Client: What is the target, and where does the binder sit on it?

Consultant: It is a bacterial protein of the glyoxalase superfamily, possibly a single domain of it. The site spans several strands and nearby loops, mixing aromatic side chains with charged and polar ones.

Client: The target sequence is: MTKSLPAIPILRSFDEDRTRAFYQGFLDFTVDWEHRFSPDAPLYMQISLGETKLHISEHHGDGVPGSAIFVPIVGLRAYHARITAKNYPNMRPGIVDTPWNTWLMQVTDPSGNKLNFNEYKDA

Our starting design, a 64-residue minibinder, is: QDELMHLSEENLREALQAIIMLWFRHGGSISEEDYEKFREKLKEAKTLEDLRRLYREFDEFVNQ

How do they meet?

Consultant: Mostly through the binder's first helix, which lies along the target's Trp33, His35 and Phe37, with polar contacts to Lys53 and Asp62. The binder's opening loop and third helix also touch the site. Every structure and outcome here is a prediction, untested by experiment.

Client: What happens with leucine in place of Ala15, in the binder's first helix?

Consultant: Computed binding is essentially unchanged. Alanine rests against the target's Trp33, and leucine keeps that contact while reaching His35. There seems to be room for a larger nonpolar group, but no reward, so the starting design remains the running best.

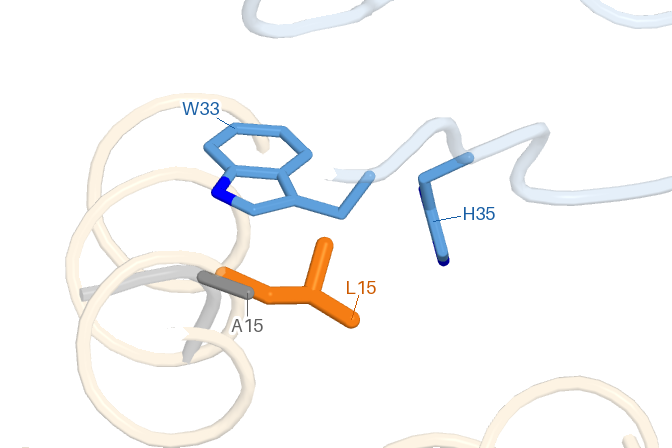
Leucine in place of Ala15 beside the target's Trp33 and His35, with the old side chain gray, the new one orange and target residues blue. Each close-up shows one of several predicted models, with close polar atoms joined by dashes; a bond that most other predictions lack is treated as absent in the text.

Client: What about tryptophan in place of Glu3, in the opening loop, with glutamate in place of Ile19, in the first helix?

Consultant: The pair is predicted to impair binding severely. Glu3 originally lies against the target's like-charged Glu34, and Ile19 against His35, but the variant has no reliable placement. Burying a charge at position 19 could be costly, though either mutation may be responsible. Neither is kept.

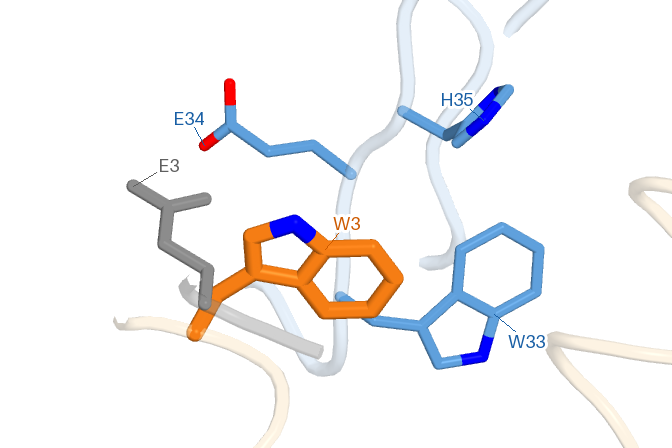
Tryptophan in place of Glu3 near the target's Trp33, Glu34 and His35, with the variant laid onto the earlier design's pose.

Client: And histidine in place of Asn11, in the first helix?

Consultant: Computed binding goes up. Asparagine only grazes the target's Trp33, whereas histidine settles against both Trp33 and Asp32. Its flat, polar ring plausibly suits a spot between an aromatic and an acidic residue. This variant becomes the running best.

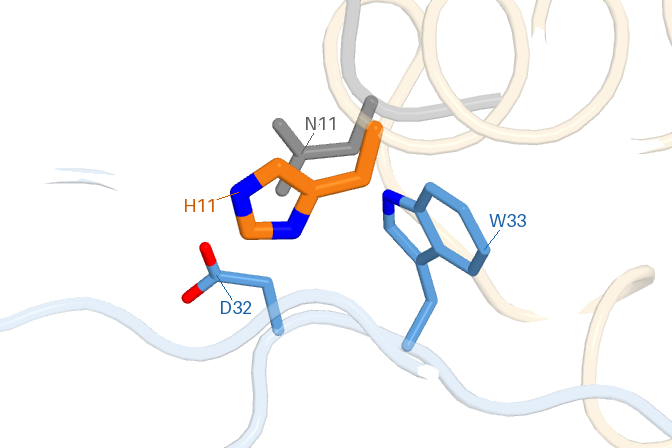
Histidine in place of Asn11, with the target's Asp32 and Trp33.

Client: In that helix, how does lysine in place of Glu14 fare with histidine in place of Arg25?

Consultant: That is a far poorer predicted binder, with no dependable pose. In the running best, Glu14 forms a salt bridge with the target's Lys53 and a hydrogen bond to Gln46, while Arg25 pairs with Asp62. Reversing one charge and largely removing the other probably undoes these pairings, but their separate costs are unknown. Both mutations are dropped.

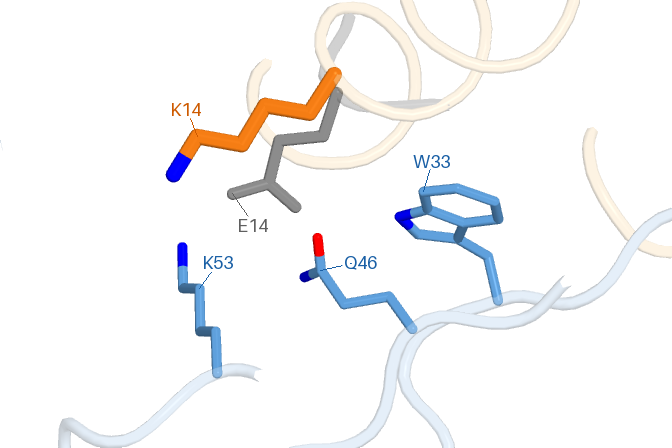
Lysine in place of Glu14 near the target's Trp33, Gln46 and Lys53, with the variant laid onto the earlier design's pose.

Client: What does serine in place of Ala15 do?

Consultant: It is predicted to diminish binding. Serine touches the target's Trp33 just as alanine does, so the contacts alone don't explain the loss. Since leucine is tolerated, a hydroxyl may be unwelcome against this ring, giving up water without gaining a partner. Alanine stays.

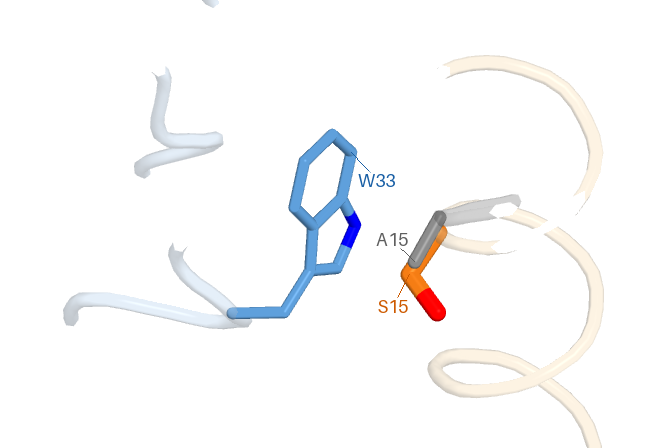
Serine in place of Ala15, next to the target's Trp33.

Client: How about methionine in place of Leu4, in the opening loop?

Consultant: Computed binding holds about level. Leucine skims the target's Trp33, Glu34 and His35, and methionine skims only Glu34 and His35. The binder's His11 gains a hydrogen bond to the backbone of the target's Asp32, without evident benefit. The running best stands.

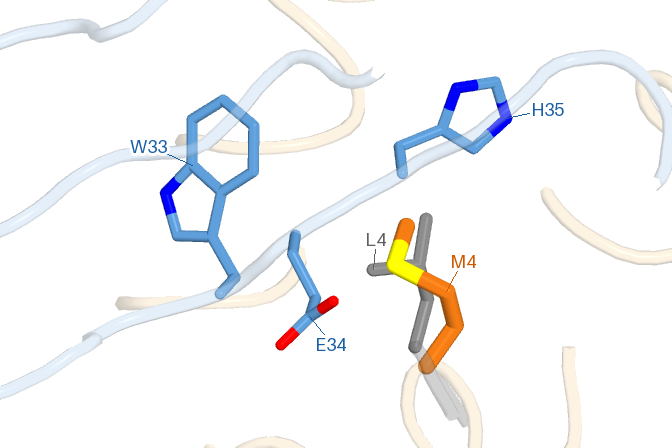
Methionine in place of Leu4, with the target's Trp33, Glu34 and His35.

Client: And phenylalanine in place of Ala18, in the first helix?

Consultant: Computed binding goes down sharply, and the variant finds no convincing position on the target. Alanine's methyl group sits against the target's Trp33. A whole aromatic ring probably cannot fit there without pushing the helix away, so Ala18 is retained.

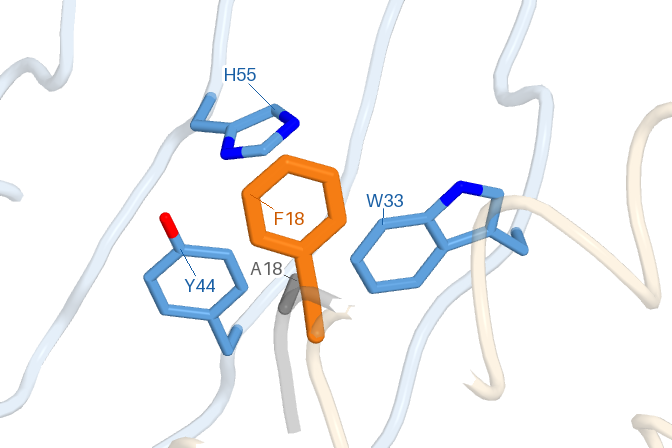
Phenylalanine in place of Ala18, with the target's Trp33, Tyr44 and His55.

Client: What comes of tyrosine in place of Leu4?

Consultant: It is predicted to leave binding much as it is. Leucine's glancing contacts give way to no lasting contact, while the binder's His11 again bonds to the target's backbone at Asp32. Leucine apparently contributes little here, and the mutation is not adopted.

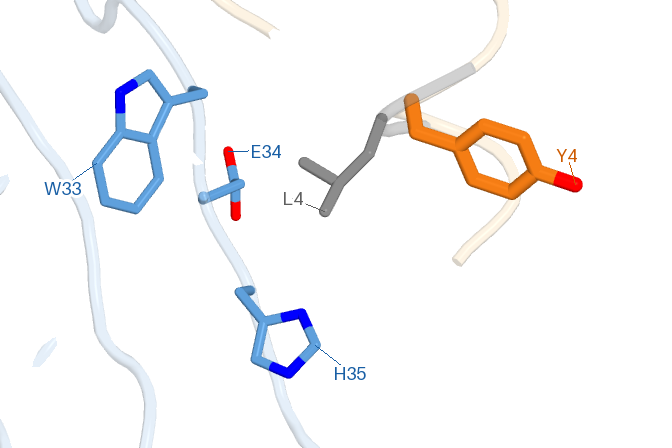
Tyrosine in place of Leu4, with the target's Trp33, Glu34 and His35.

Client: And tyrosine in place of Leu22, in the first helix?

Consultant: This is a poorer predicted binder. Leucine nestles against the target's Phe37 and Tyr44. Tyrosine keeps those contacts, reaches His59 and hydrogen-bonds to Asp62. Elsewhere, the binder's Leu4 meets the target's His35, and His11 makes its backbone bond. Added contacts evidently don't guarantee a better fit, and the ring may be an awkward shape here. Leucine stays.

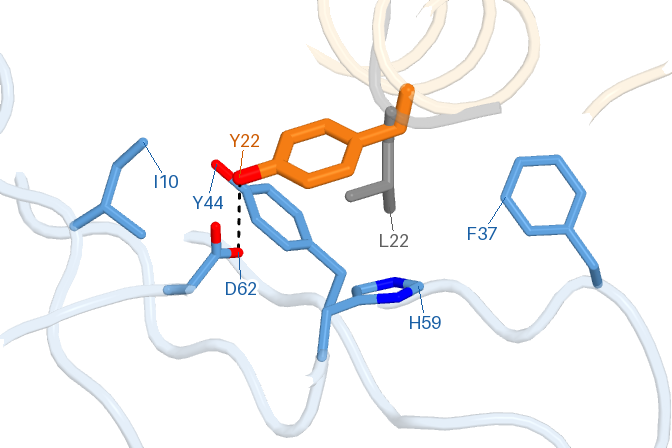
Tyrosine in place of Leu22 among the target's Ile10, Phe37, Tyr44, His59 and Asp62.

Client: What about alanine in place of Glu3?

Consultant: Computed binding hardly moves. Glutamate sits near the target's Glu34, and alanine removes that like-charge pairing without making a stable contact. The repulsion is probably weak in a loop open to water. The running best is unchanged.

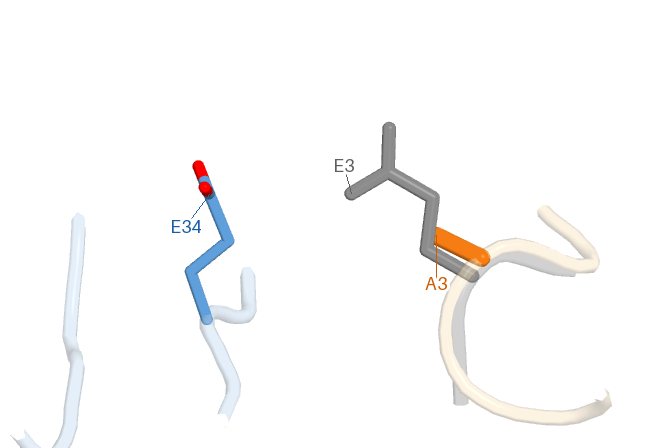
Alanine in place of Glu3, with the target's Glu34.

Client: Take phenylalanine in place of Leu7, in the opening loop, with leucine in place of Ala18.

Consultant: Together they are predicted to diminish binding greatly. Both original residues lean on the target's Trp33, and with both enlarged no trustworthy pose emerges. Crowding at position 18 would agree with the phenylalanine result there, although the mutation at position 7 may contribute. Neither goes forward.

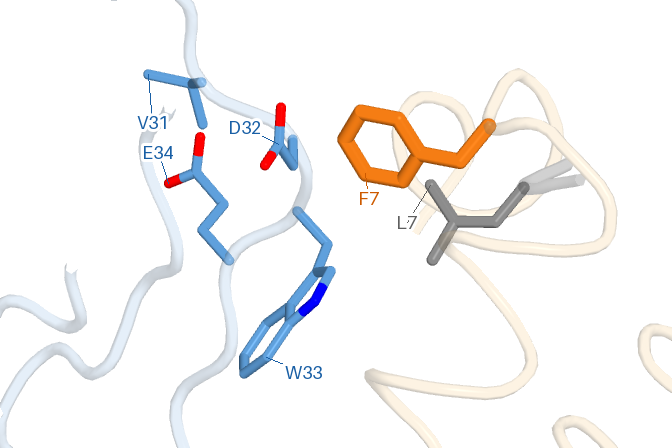
Phenylalanine in place of Leu7, with the target's Val31, Asp32, Trp33 and Glu34.

Client: And tyrosine in place of Glu10, in the first helix, with isoleucine in place of Phe58, in the third?

Consultant: Computed binding goes down. Glu10's salt bridge with the target's Lys53 becomes a hydrogen bond from tyrosine, and isoleucine loses the contact Phe58 makes with the target's Phe37. Losing either the charge pair or the aromatic packing could explain it. Both original residues stay.

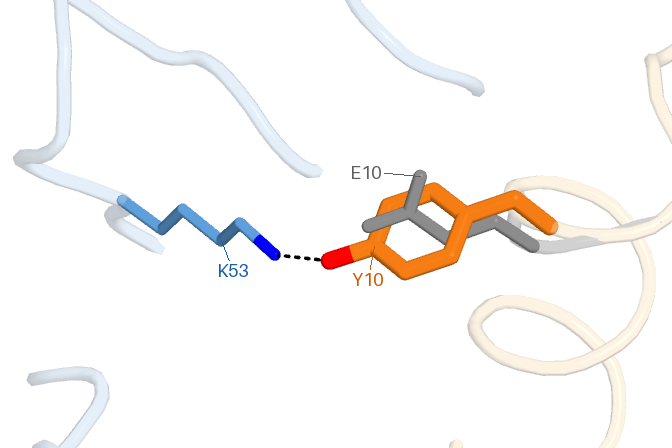
Tyrosine in place of Glu10, beside the target's Lys53.

Client: Within the opening loop, what about phenylalanine in place of Leu4 and asparagine in place of Leu7?

Consultant: The combination is predicted to impair binding. Phenylalanine merely brushes the target's Val31, and asparagine gives up Leu7's packing against Trp33. New hydrogen bonds, from the binder's His11 to the target's Asp32 backbone and from the binder's Tyr55 to the target's His35, don't compensate. Position 4 tolerates other substitutions, so losing Leu7 is the likelier cause, though it isn't isolated. The variant is set aside.

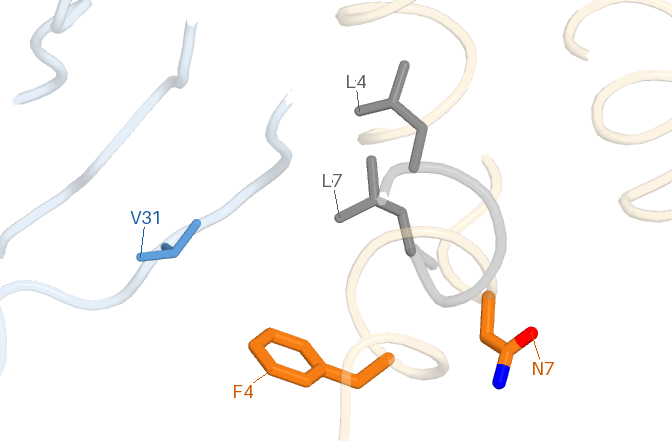
Phenylalanine in place of Leu4 and asparagine in place of Leu7, with the target's Val31 and the old binder laid onto the new pose.

Client: How does methionine in place of Leu22 do?

Consultant: It makes a poorer predicted binder. Methionine touches the target's Phe37 and Tyr44 as leucine does, so the contacts offer no explanation. Taken with the tyrosine result, this suggests a preference for leucine's compact, branched shape. Leu22 remains.

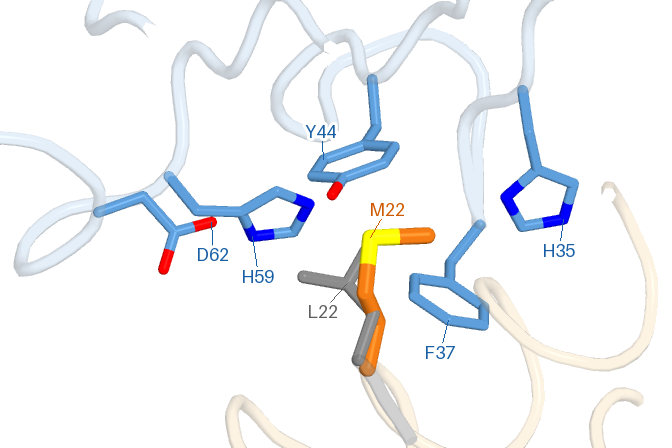
Methionine in place of Leu22 among the target's His35, Phe37, Tyr44, His59 and Asp62.

Client: What about methionine in place of Leu4 together with histidine in place of Asn63, in the third helix?

Consultant: This pair is predicted to boost binding, and it gives the new running best. Met4 now rests firmly against the target's His35. Where asparagine only grazes the target's Phe37, His63 hydrogen-bonds to its backbone. The binder's Val62 also packs against Phe37, and His11 makes its backbone bond. Methionine alone is neutral, which points to His63 or the combination, but His63 is never tried by itself.

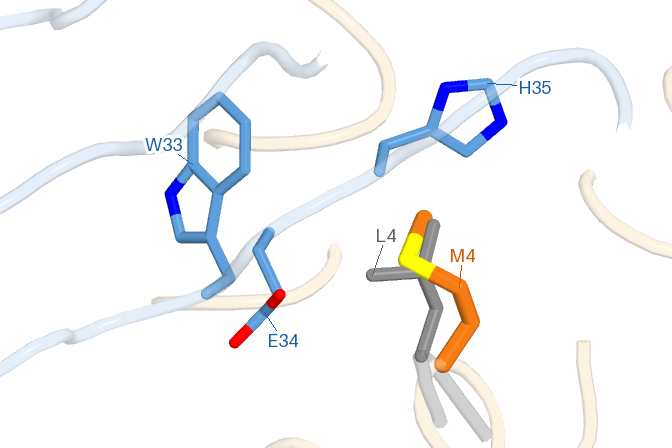
Methionine in place of Leu4, with the target's Trp33, Glu34 and His35.

Client: And arginine in place of Lys37, in the binder's second helix?

Consultant: Computed binding stays about the same. Neither side chain keeps in touch with the target, and the positive charge is preserved. Lysine is left in place.

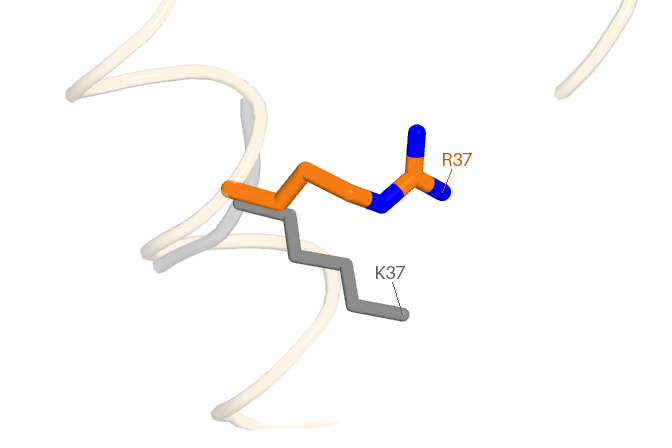
Arginine in place of the binder's Lys37, with no target residue close enough to draw.

Client: In the same helix, what does aspartate in place of Glu32 do?

Consultant: It is predicted to improve binding. Neither residue makes a lasting contact with the target, so the interface doesn't explain the gain. The shorter acid might affect the binder's own fold, but that is speculation. This variant takes over as the running best.

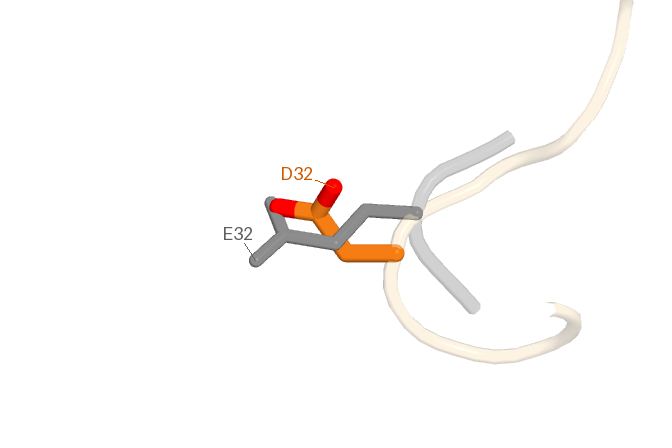
Aspartate in place of the binder's Glu32, with no target residue close enough to draw.

Client: On that background, what about alanine in place of Glu3?

Consultant: Again, computed binding is practically unchanged. The like-charge pairing with the target's Glu34 disappears and nothing replaces it, supporting the idea that it costs little. Glu3 stays.

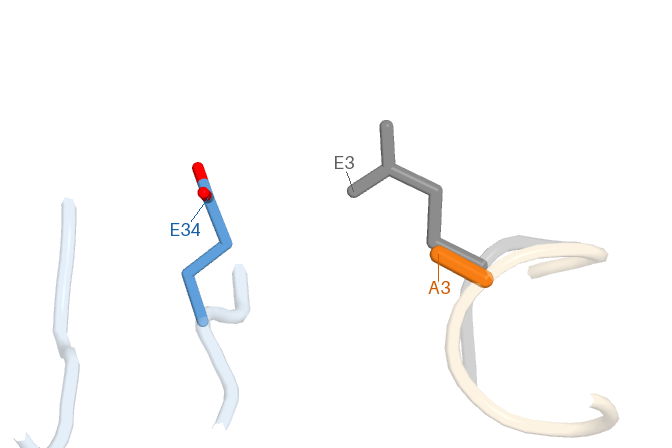
Alanine in place of Glu3, near the target's Glu34.

Client: Which design is best overall?

Consultant: The one with methionine in place of Leu4, histidine in place of Asn11, aspartate in place of Glu32 and histidine in place of Asn63. It is a far better predicted binder than the start, with a confidently modelled interface.

Its sequence is: QDEMMHLSEEHLREALQAIIMLWFRHGGSISDEDYEKFREKLKEAKTLEDLRRLYREFDEFVHQ

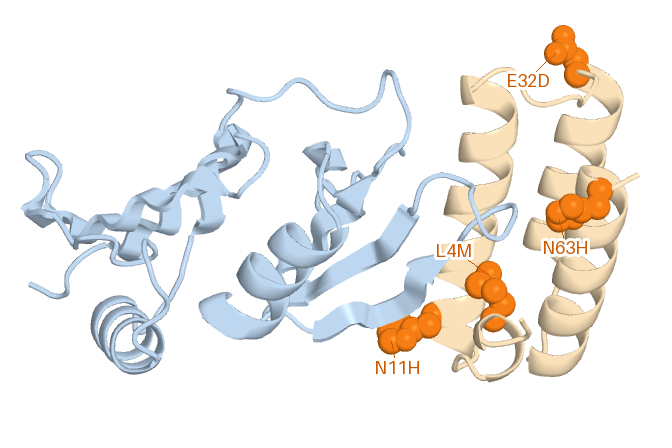
The whole final complex, with the target pale blue, the binder pale orange and side chains that differ from the start as orange spheres.

Client: So what does this target want from a binder?

Consultant: The predictions favor a helix fitted closely along its aromatic residues. Around the target's Trp33, that means leucine at binder position 7, histidine at 11, a nonpolar residue at 15 and a small one at 18. Around the target's His35, Phe37 and Tyr44, the best design uses Met4, Ile19, Leu22, Trp23, Phe58 and Val62, with leucine preferred to tyrosine or methionine at 22.

Polar partners flank this packing. The binder's Glu14 meets the target's Lys53 and Gln46, Arg25 and His26 meet Asp62, and His11, His26 and His63 bond to the target's backbone. Several of these roles rest on the modelled structure or on paired mutations, so they are less certain.

The predictions argue against bulk at binder position 18 and serine at 15. More tentatively, they disfavor a charge at 19, a polar residue at 7, and giving up Phe58 or the charges at 10, 14 and 25. Positions 3 and 4 look more forgiving. Throughout, they favor a close fit over simply adding contacts.